A methionine, its long greasy side chain projecting from a helix, sits in the middle of this site, with a valine and a phenylalanine on one side and a glutamate on the other. The target is the Holliday junction resolvase from Methanobacterium, or possibly one domain of it, and the binder is an 88-residue helical minibinder. All structures and outcomes below are computed by a model, so treat them as plausible but untested.

Target: MRKKIFENSGSADKIHDELIRSVVTQLEGKGFMVRANHIHHPNGTPRTVKGYTPDIHAFKNLKEIIIEVETCKTIHSDNLLKWRRFSFNNGRRFWLVVPPCCKESAEMKKEVFNLPMEVYCSNLNGKLDKVNV

Starting binder: MFLERFNRMLDVFEAEVKGGPTKEEKELTAIMRRLAKEVERLMEEIENSSDGKDAEKLEKKLLKLLEQLFAYVDKYLEIKRAQKAAEQ

The two are predicted to dock like this:
């Protein structure tokens, strides 16, 4: 099975960064203060959490969220340790954001590894929607 | 734990198919169940290891096996997605 729309050799990093930018824009529109990795965000990069730098850190009032963005190419890479460390942190919420094409696989990973992460779905131009409301 | 959760999720997906799973689906789930058993065995081996260097080697092997397993999961879920679209 081939998915040509958002996959070619070398474009995965660009799609990843564009998803980060889309999520950042949506969160800032909701009043969050955001730091982001990879996209040269004016507020700088997020602080390291348990040895890993999250893609996005969002803060509003008492709500703090760390966020990882995966593409359908990267979701099966060596990410499990990072997701566990982000899932079991000191009181911060952890979101995993994925494109629609791999939302079921992300939910399956959440369930089988018993991770308290929240899975959200977004495409490059779409709204950020929680999976399994 | 892992194996039980994984098999439970597959059982749910298989129960959703009217008339039972197809031959292709049975072949895929059989592969996934076998790989999930190996994942569980490696997790137990890692937990029982007292040598940090051996644990690191086993963890690397585990991650590659998980990558394999979830590649099959993706293929299976694509088939299920196509079936639901066709039933509309």
């Amino acid at each position: 099975m081939r998915k040509k729309i958002f996959e070619n050799s070398g474009s995965a990093d660009k799609i990843h960064d564009e998803l980060i930018r889309s999520v950042v824009t949506q969160l800032e529109g909701k009043g969050f203060m955001v730091r982001a990795n990879h996209i040269h965000h004016p507020n700088g990069t997020p602080r390291t959490v348990k040895g890993y730098t999250p893609d996005i850190h969002a803060f509003k009032n008492l709500k703090e969220i760390i966020i990882e963005v995966e593409t359908c190419k990267t979701i099966h890479s060596d990410n499990l340790l990072k997701w566990r460390r982000f899932s079991f942190n000191n009181g911060r919420r952890f979101w995993l954001v994925v494109p629609p094409c791999c939302k079921e696989s992300a939910e399956m990973k959440k369930e089988v590894f018993n991770l308290p992460m929240e899975v959200y779905c977004s495409n490059l131009n779409g709204k950020l929607d929680k999976v399994n409301v | 734990m892992f194996l039980e959760r994984f098999n439970r999720m597959l059982d749910v997906f298989e129960a959703e198919v009217k008339g039972g799973p197809t031959k292709e689906e049975k072949e895929l789930t059989a592969i996934m169940r076998r790989l999930a058993k190996e994942v569980e065995r490696l997790m137990e081996e890692i937990e029982n290891s007292s040598d940090g260097k051996d644990a690191e080697k086993l963890e690397k092997k585990l991650l590659k096996l998980l990558e394999q397993l979830f590649a099959y999961v993706d293929k299976y879920l694509e088939i299920k997605r196509a079936q639901k679209a066709a039933e509309q």

The methionine is Met108. The binder's first helix lays Phe2, Arg5, Phe6 and Met9 along the target's Met108, Glu111, Val112, Phe113 and Asn114. Its third helix brings Leu66 and Phe70 against Phe113 and Val73 against Met108. Further along, binder Asp74 hydrogen bonds to target His76 and Ser105, and binder Arg81 forms a salt bridge with target Glu104.

Each candidate carries one binder mutation and is compared with the template, meaning the best design so far.

V73L is expected to hurt badly. Val73, on the third helix, rests against the target's Met108, and with leucine there the model cannot place the binder with confidence. Leucine is just as hydrophobic but reaches further, so the likely trouble is a lack of room. The starting design remains the template.

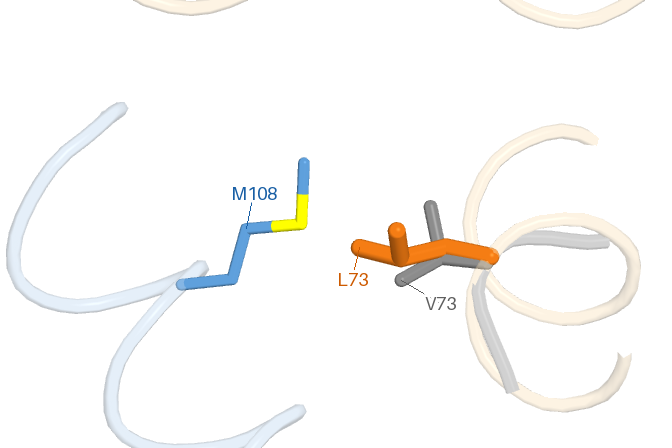
V73L overlaid on the template's pose beside Met108, with the old side chain in gray, the new one in orange and the target in blue. The close-ups each come from a single predicted structure, whose polar contacts are dashed; only those that persist from model to model count as bonds in the text.

M9F leaves predicted binding essentially unchanged. Met9, on the first helix, lies against target Met108 and Glu111. Phenylalanine keeps both and reaches Glu107, while binder Arg81 settles against Glu104. The ring seems to be accommodated here, but the extra contact brings no clear benefit, and the mutation is not kept.

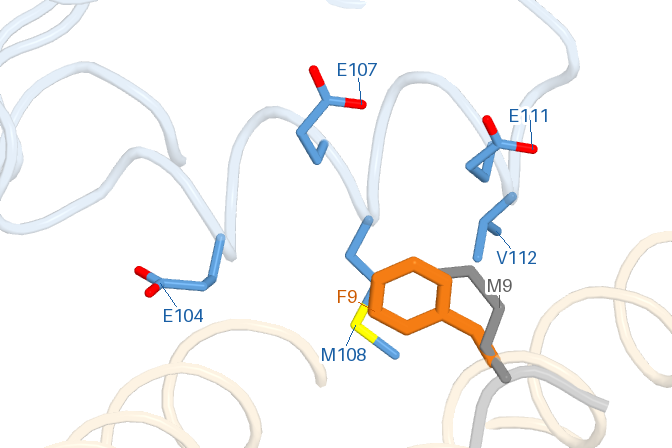
M9F with target residues Glu104, Glu107, Met108, Glu111 and Val112.

With R5Y, the candidate comes out far behind in the prediction. Arg5, also on the first helix, lies across target Val112 and Asn114, and the tyrosine version has no reliable docked structure. A rigid, neutral ring is probably a poor substitute for a flexible, positively charged chain at the end of the target helix. Arginine stays.

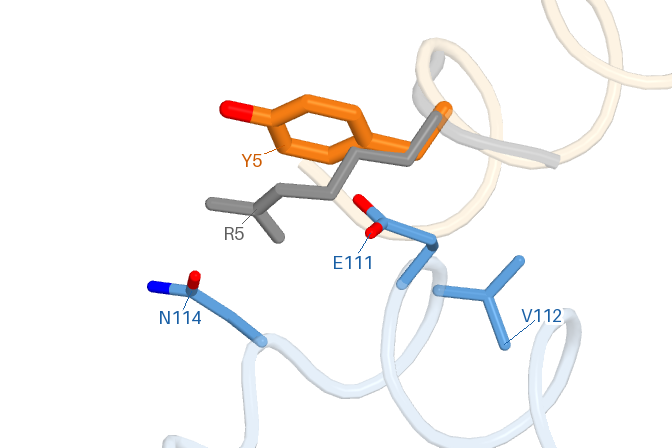
R5Y superimposed on the template's pose near target Glu111, Val112 and Asn114.

K80W greatly improves predicted binding. Lys80, on the third helix, has no consistent contact with the target, whereas tryptophan lies against Glu104. A glutamate has a short hydrocarbon stem below its charge, which a broad ring can cover. Elsewhere, binder Leu10 now meets Met108, and Arg5 hydrogen bonds to the backbone of target Glu111 and Val112. The ring may therefore help seat the whole binder. This candidate becomes the template.

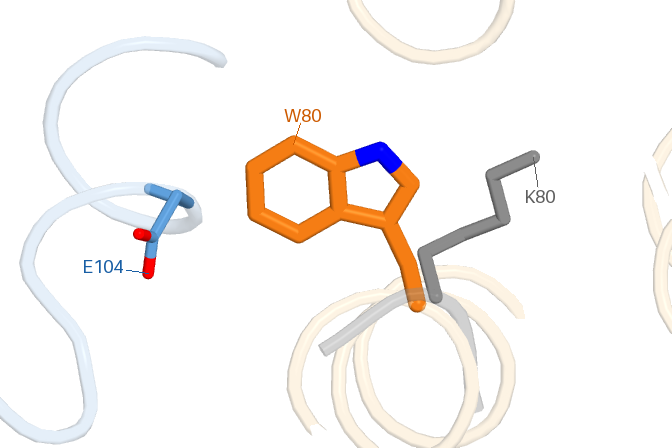
K80W and the target's Glu104.

M9F, now made alongside Trp80, is far inferior by the score. The ring keeps methionine's contacts with target Met108 and Glu111 and adds Glu107 and Val133. Binder Phe70 gains contact with Met108, but Leu10 loses it. One reading is that the ring interferes with the new packing around Met108, which would explain why it costs nothing in the starting design, where Leu10 has no such contact to lose. Met9 stays.

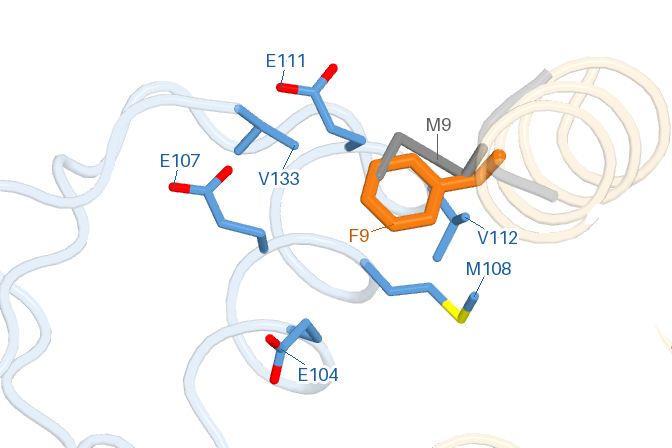
M9F among target Glu104, Glu107, Met108, Glu111, Val112 and Val133.

V73F makes the binder much less likely to bind, by the model. Like valine, the ring touches target Met108, and it extends to Ser105. Binder Phe70 also reaches Met108, and Arg8 forms a salt bridge with Glu111, but Arg5 gives up its backbone hydrogen bonds and Leu10 leaves Met108. Taken with the leucine result, this suggests that extra bulk at position 73 disturbs the fit of both helices. The template keeps valine.

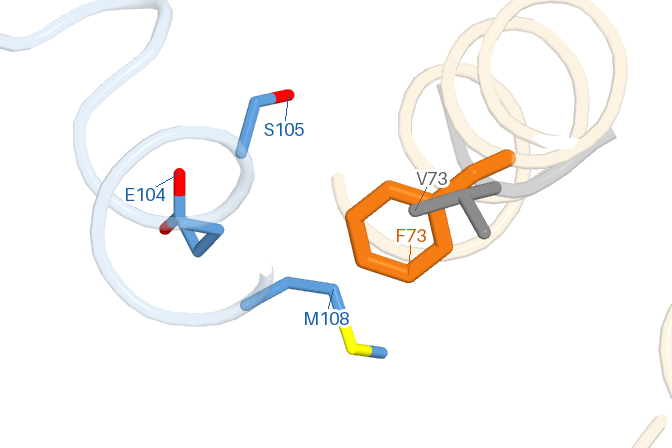
V73F next to target Glu104, Ser105 and Met108.

For R81H, predicted binding is sharply reduced. From the third helix, Arg81 pairs with target Glu104, lies along its side chain and hydrogen bonds to the backbone of Cys101. Histidine only grazes Glu104, and binder Phe70 slips off His76. Being shorter and mostly uncharged, histidine presumably cannot supply either the reach or the charge this spot uses. Arg81 is retained.

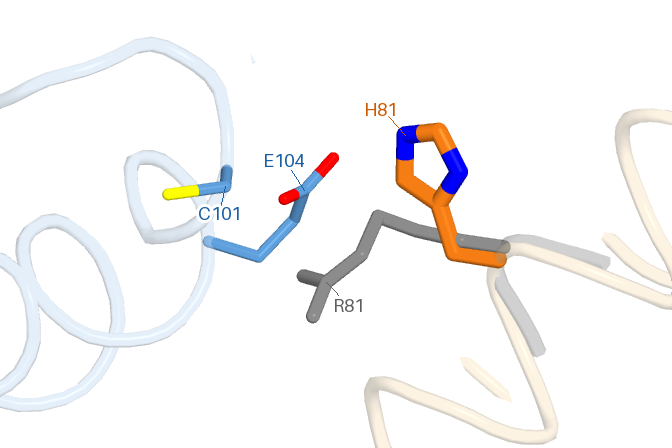
R81H with the target's Cys101 and Glu104.

M1N makes no real difference to the prediction. Neither methionine nor asparagine at the binder's N-terminus engages the target steadily. Binder Phe70 loses its contact with target His76 here too, with no evident cost, so that loss is unlikely to be the main problem with R81H. The template is unchanged.

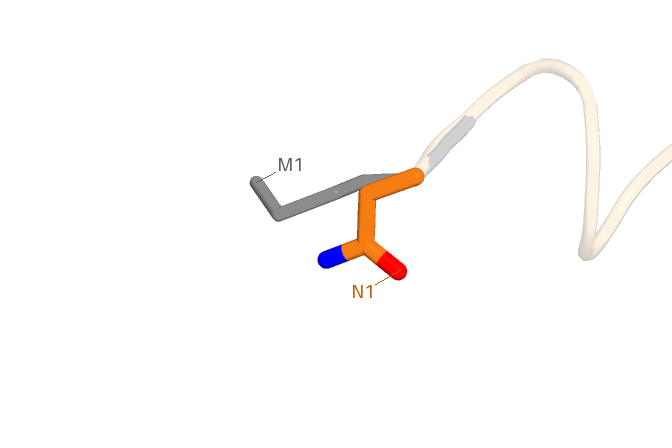
M1N, with no target residue close enough to draw.

F2Y is expected to hurt a great deal. Phe2, at the start of the first helix, sits on target Val112 and Phe113. Tyrosine still touches Val112 and hydrogen bonds to its backbone, but trades Phe113 for Asn114. Binder Arg5 leaves Val112 and its backbone partners to hydrogen bond with Asn114. New contacts appear, binder Phe13 on Met108 and a salt bridge from binder Glu59 to target Arg84, without making up the difference. The hydroxyl appears to draw the ring off its hydrophobic seat and shift the binder. Phe2 stays.

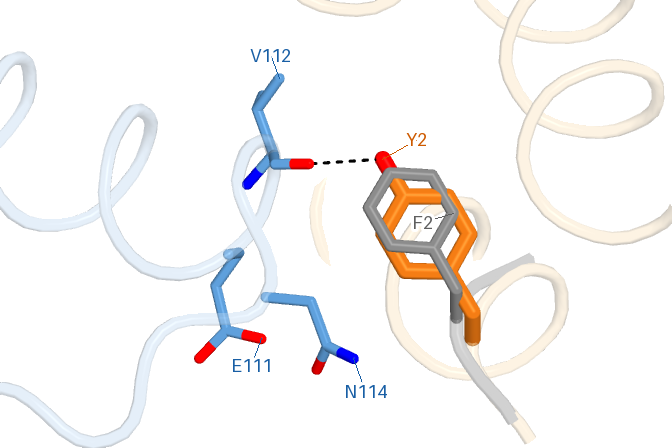
F2Y with target Glu111, Val112 and Asn114, the old binder laid onto the new pose.

The E16Q candidate comes out ahead in the prediction. Glu16, toward the far end of the first helix, makes no lasting target contact, and glutamine only brushes Val133, the target's last residue. The clearer change is that binder Val12 and Phe13 now rest on Val133. Removing a negative charge may let this end of the helix approach a hydrophobic residue that, as modelled, also ends the chain. Gln16 joins Trp80 in the template.

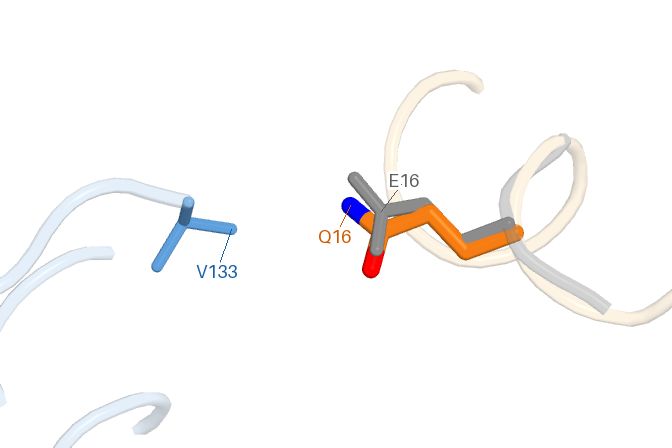
E16Q beside the target's Val133.

M9F on this updated template reduces predicted binding by a wide margin. The ring again adds target Glu107 to methionine's Met108 and Glu111, and again binder Phe70 gains Met108 while Leu10 loses it. Val12 and Phe13 also come away from Val133. A flexible methionine seems to let its neighbours close in where a stiff ring holds them off, so a mutation that is harmless in one background can be costly in another. It is not adopted.

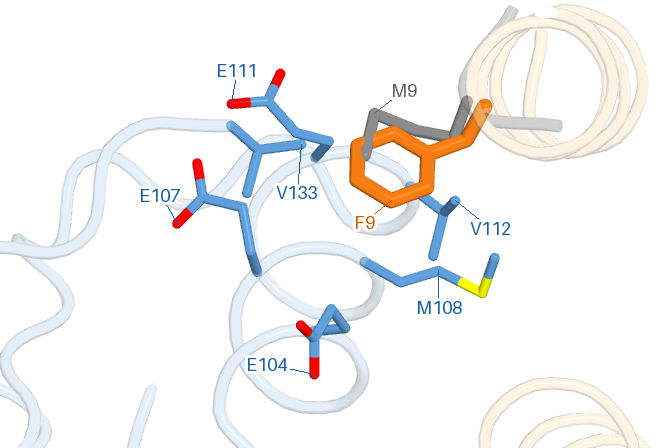
M9F surrounded by target Glu104, Glu107, Met108, Glu111, Val112 and Val133.

P21L scores about level with the template. Position 21 is in the loop after the binder's first helix, and neither proline nor leucine holds any contact with the target. Binder Val12 drops off target Val133, which suggests that this particular contact is marginal. Proline remains.

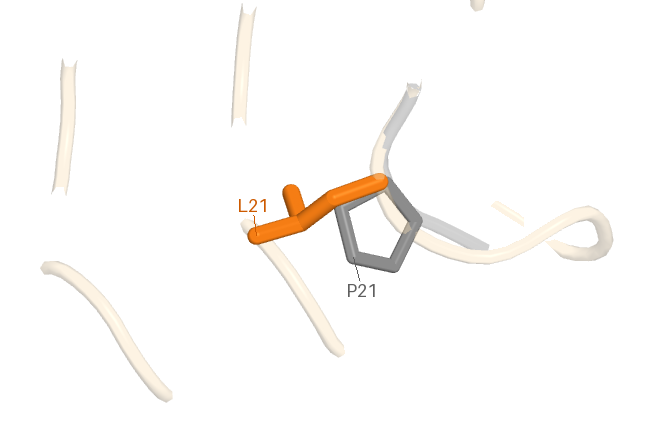
P21L, with no target residue within drawing range.

F6A falls far behind in the prediction. Phe6, on the first helix, covers target Met108 and Val112, and the alanine version yields no trustworthy pose. Cutting the ring back to a methyl group probably leaves a hollow in the hydrophobic centre of the interface. The template keeps Phe6.

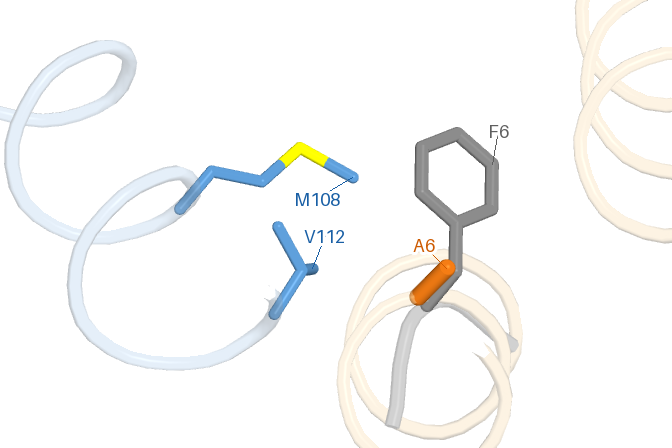
F6A placed on the template's pose against target Met108 and Val112.

After E25M, predicted binding is much the same. This position on the second helix has no regular contact with the target as either glutamate or methionine, so the added hydrophobic surface finds no partner there. Binder Val12 again parts from target Val133 with little consequence. The mutation is left out.

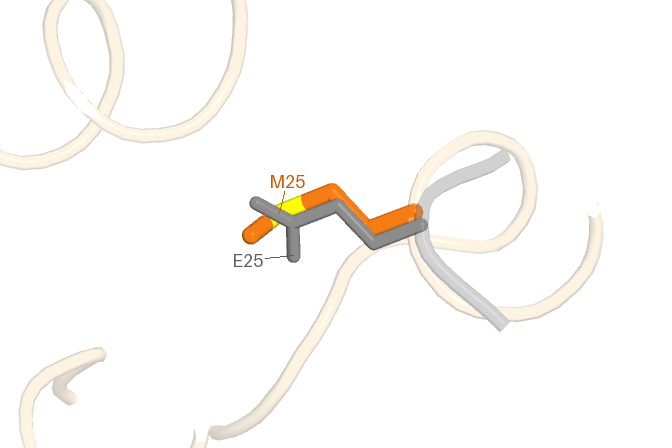
E25M, with no target residue near enough to show.

L69G is much inferior by the score. Leu69, on the third helix, has no stable target contact, yet with glycine the model no longer settles on a binding position. Interface contacts do not explain this. Glycine favors helices poorly and removes the side chain altogether, so it may weaken the scaffold that presents the binder's Leu66, Phe70 and Val73. Leucine stays.

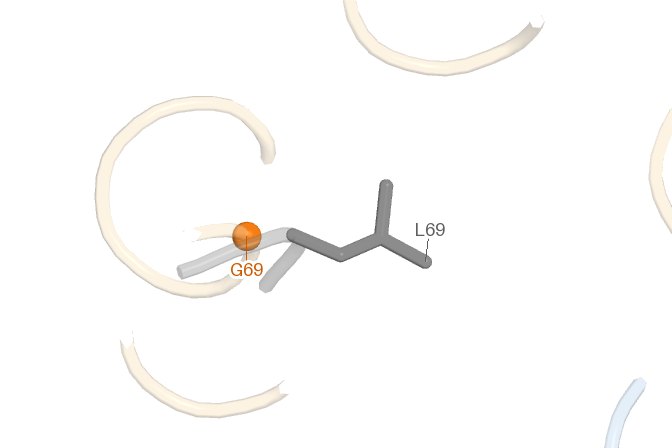
L69G overlaid on the template's pose, with no target residue close enough to draw.

With F2E, binding becomes far less likely, by the model. The ring that covers target Val112 and Phe113 gives way to a carboxylate, and the placement of the binder becomes uncertain. Burying a charge against these hydrophobic residues should be costly. Together with the tyrosine result, this points to a need for a nonpolar side chain, and Phe2 is kept.

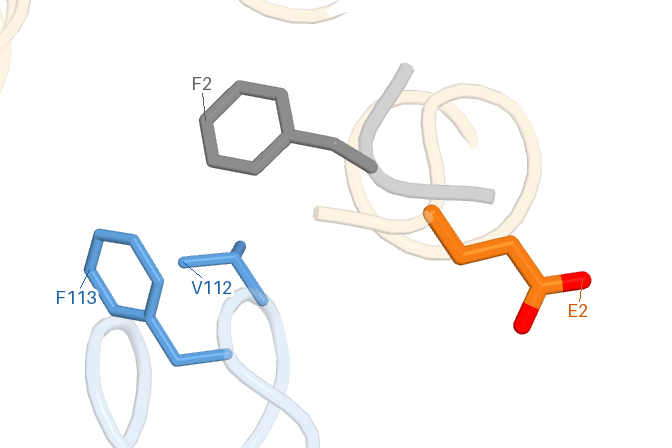
F2E superimposed on the template's pose by target Val112 and Phe113.

F70L is expected to hurt severely. In the template, Phe70 on the third helix spans target His76, Lys109 and Phe113. With leucine, no dependable complex emerges. Hydrophobicity alone is apparently not enough, and the flat, wider ring may be needed to bridge the target's rings and the stem of its lysine. Phe70 remains.

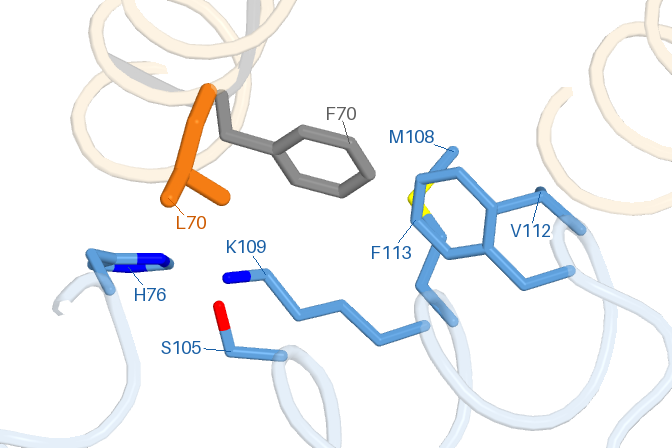
F70L on the template's pose amid target His76, Ser105, Met108, Lys109, Val112 and Phe113.

F13Y reduces predicted binding. Phe13, on the first helix, touches target Glu104 and Val133. Tyrosine stays on Glu104 and hydrogen bonds to its backbone, but loses Val133, as does binder Val12. Since Val12 lets go harmlessly in other candidates, the ring's own departure from Val133 or the cost of burying a hydroxyl is the likelier cause. The template stands.

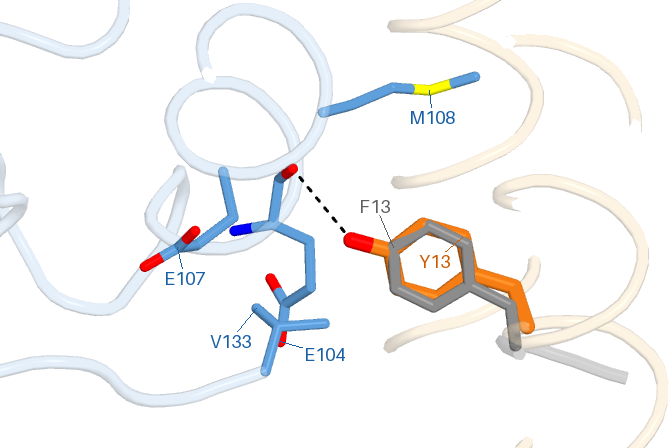
F13Y with target Glu104, Glu107, Met108 and Val133.

The best design overall carries K80W and E16Q. It comes out far ahead of the start in the prediction, and its interface is modelled with confidence.

Final binder: MFLERFNRMLDVFEAQVKGGPTKEEKELTAIMRRLAKEVERLMEEIENSSDGKDAEKLEKKLLKLLEQLFAYVDKYLEIWRAQKAAEQ

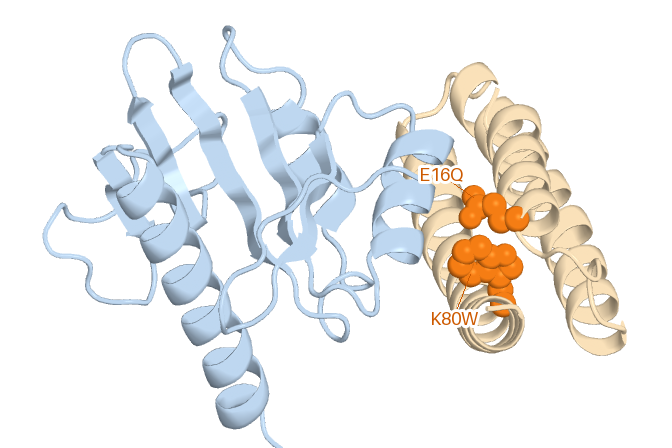
The whole final complex, with the target in pale blue, the binder in pale orange and the side chains that differ from the start as orange spheres.

What the predictions favor for this target is a closely fitted hydrophobic cover over Met108, Val112 and Phe113. On the binder, that means phenylalanine at 2, 6 and 70, a flexible methionine at 9 and a compact valine at 73, with Leu10 and Leu66 completing the patch. Around it, they favor arginine at 5 for the backbone at the end of the target helix, and arginine at 81 for Glu104 and the Cys101 backbone. Tryptophan at 80 suits Glu104, while phenylalanine at 13 and a neutral glutamine at 16 suit the Val133 edge. Binder Asp74 keeps its hydrogen bonds to His76 and Ser105, though no candidate tests it.

The predictions argue against added bulk at 73, or at 9 once Trp80 is present, against smaller side chains at 6, 70 and 81, and against a ring at 5. They also disfavor hydroxyls on the rings at 2 and 13, a negative charge at 2, and glycine at 69. The mutations tried at 1, 21 and 25, away from the interface, offer nothing. Above all, a new hydrogen bond or extra contact is not expected to help if it displaces packing that already fits.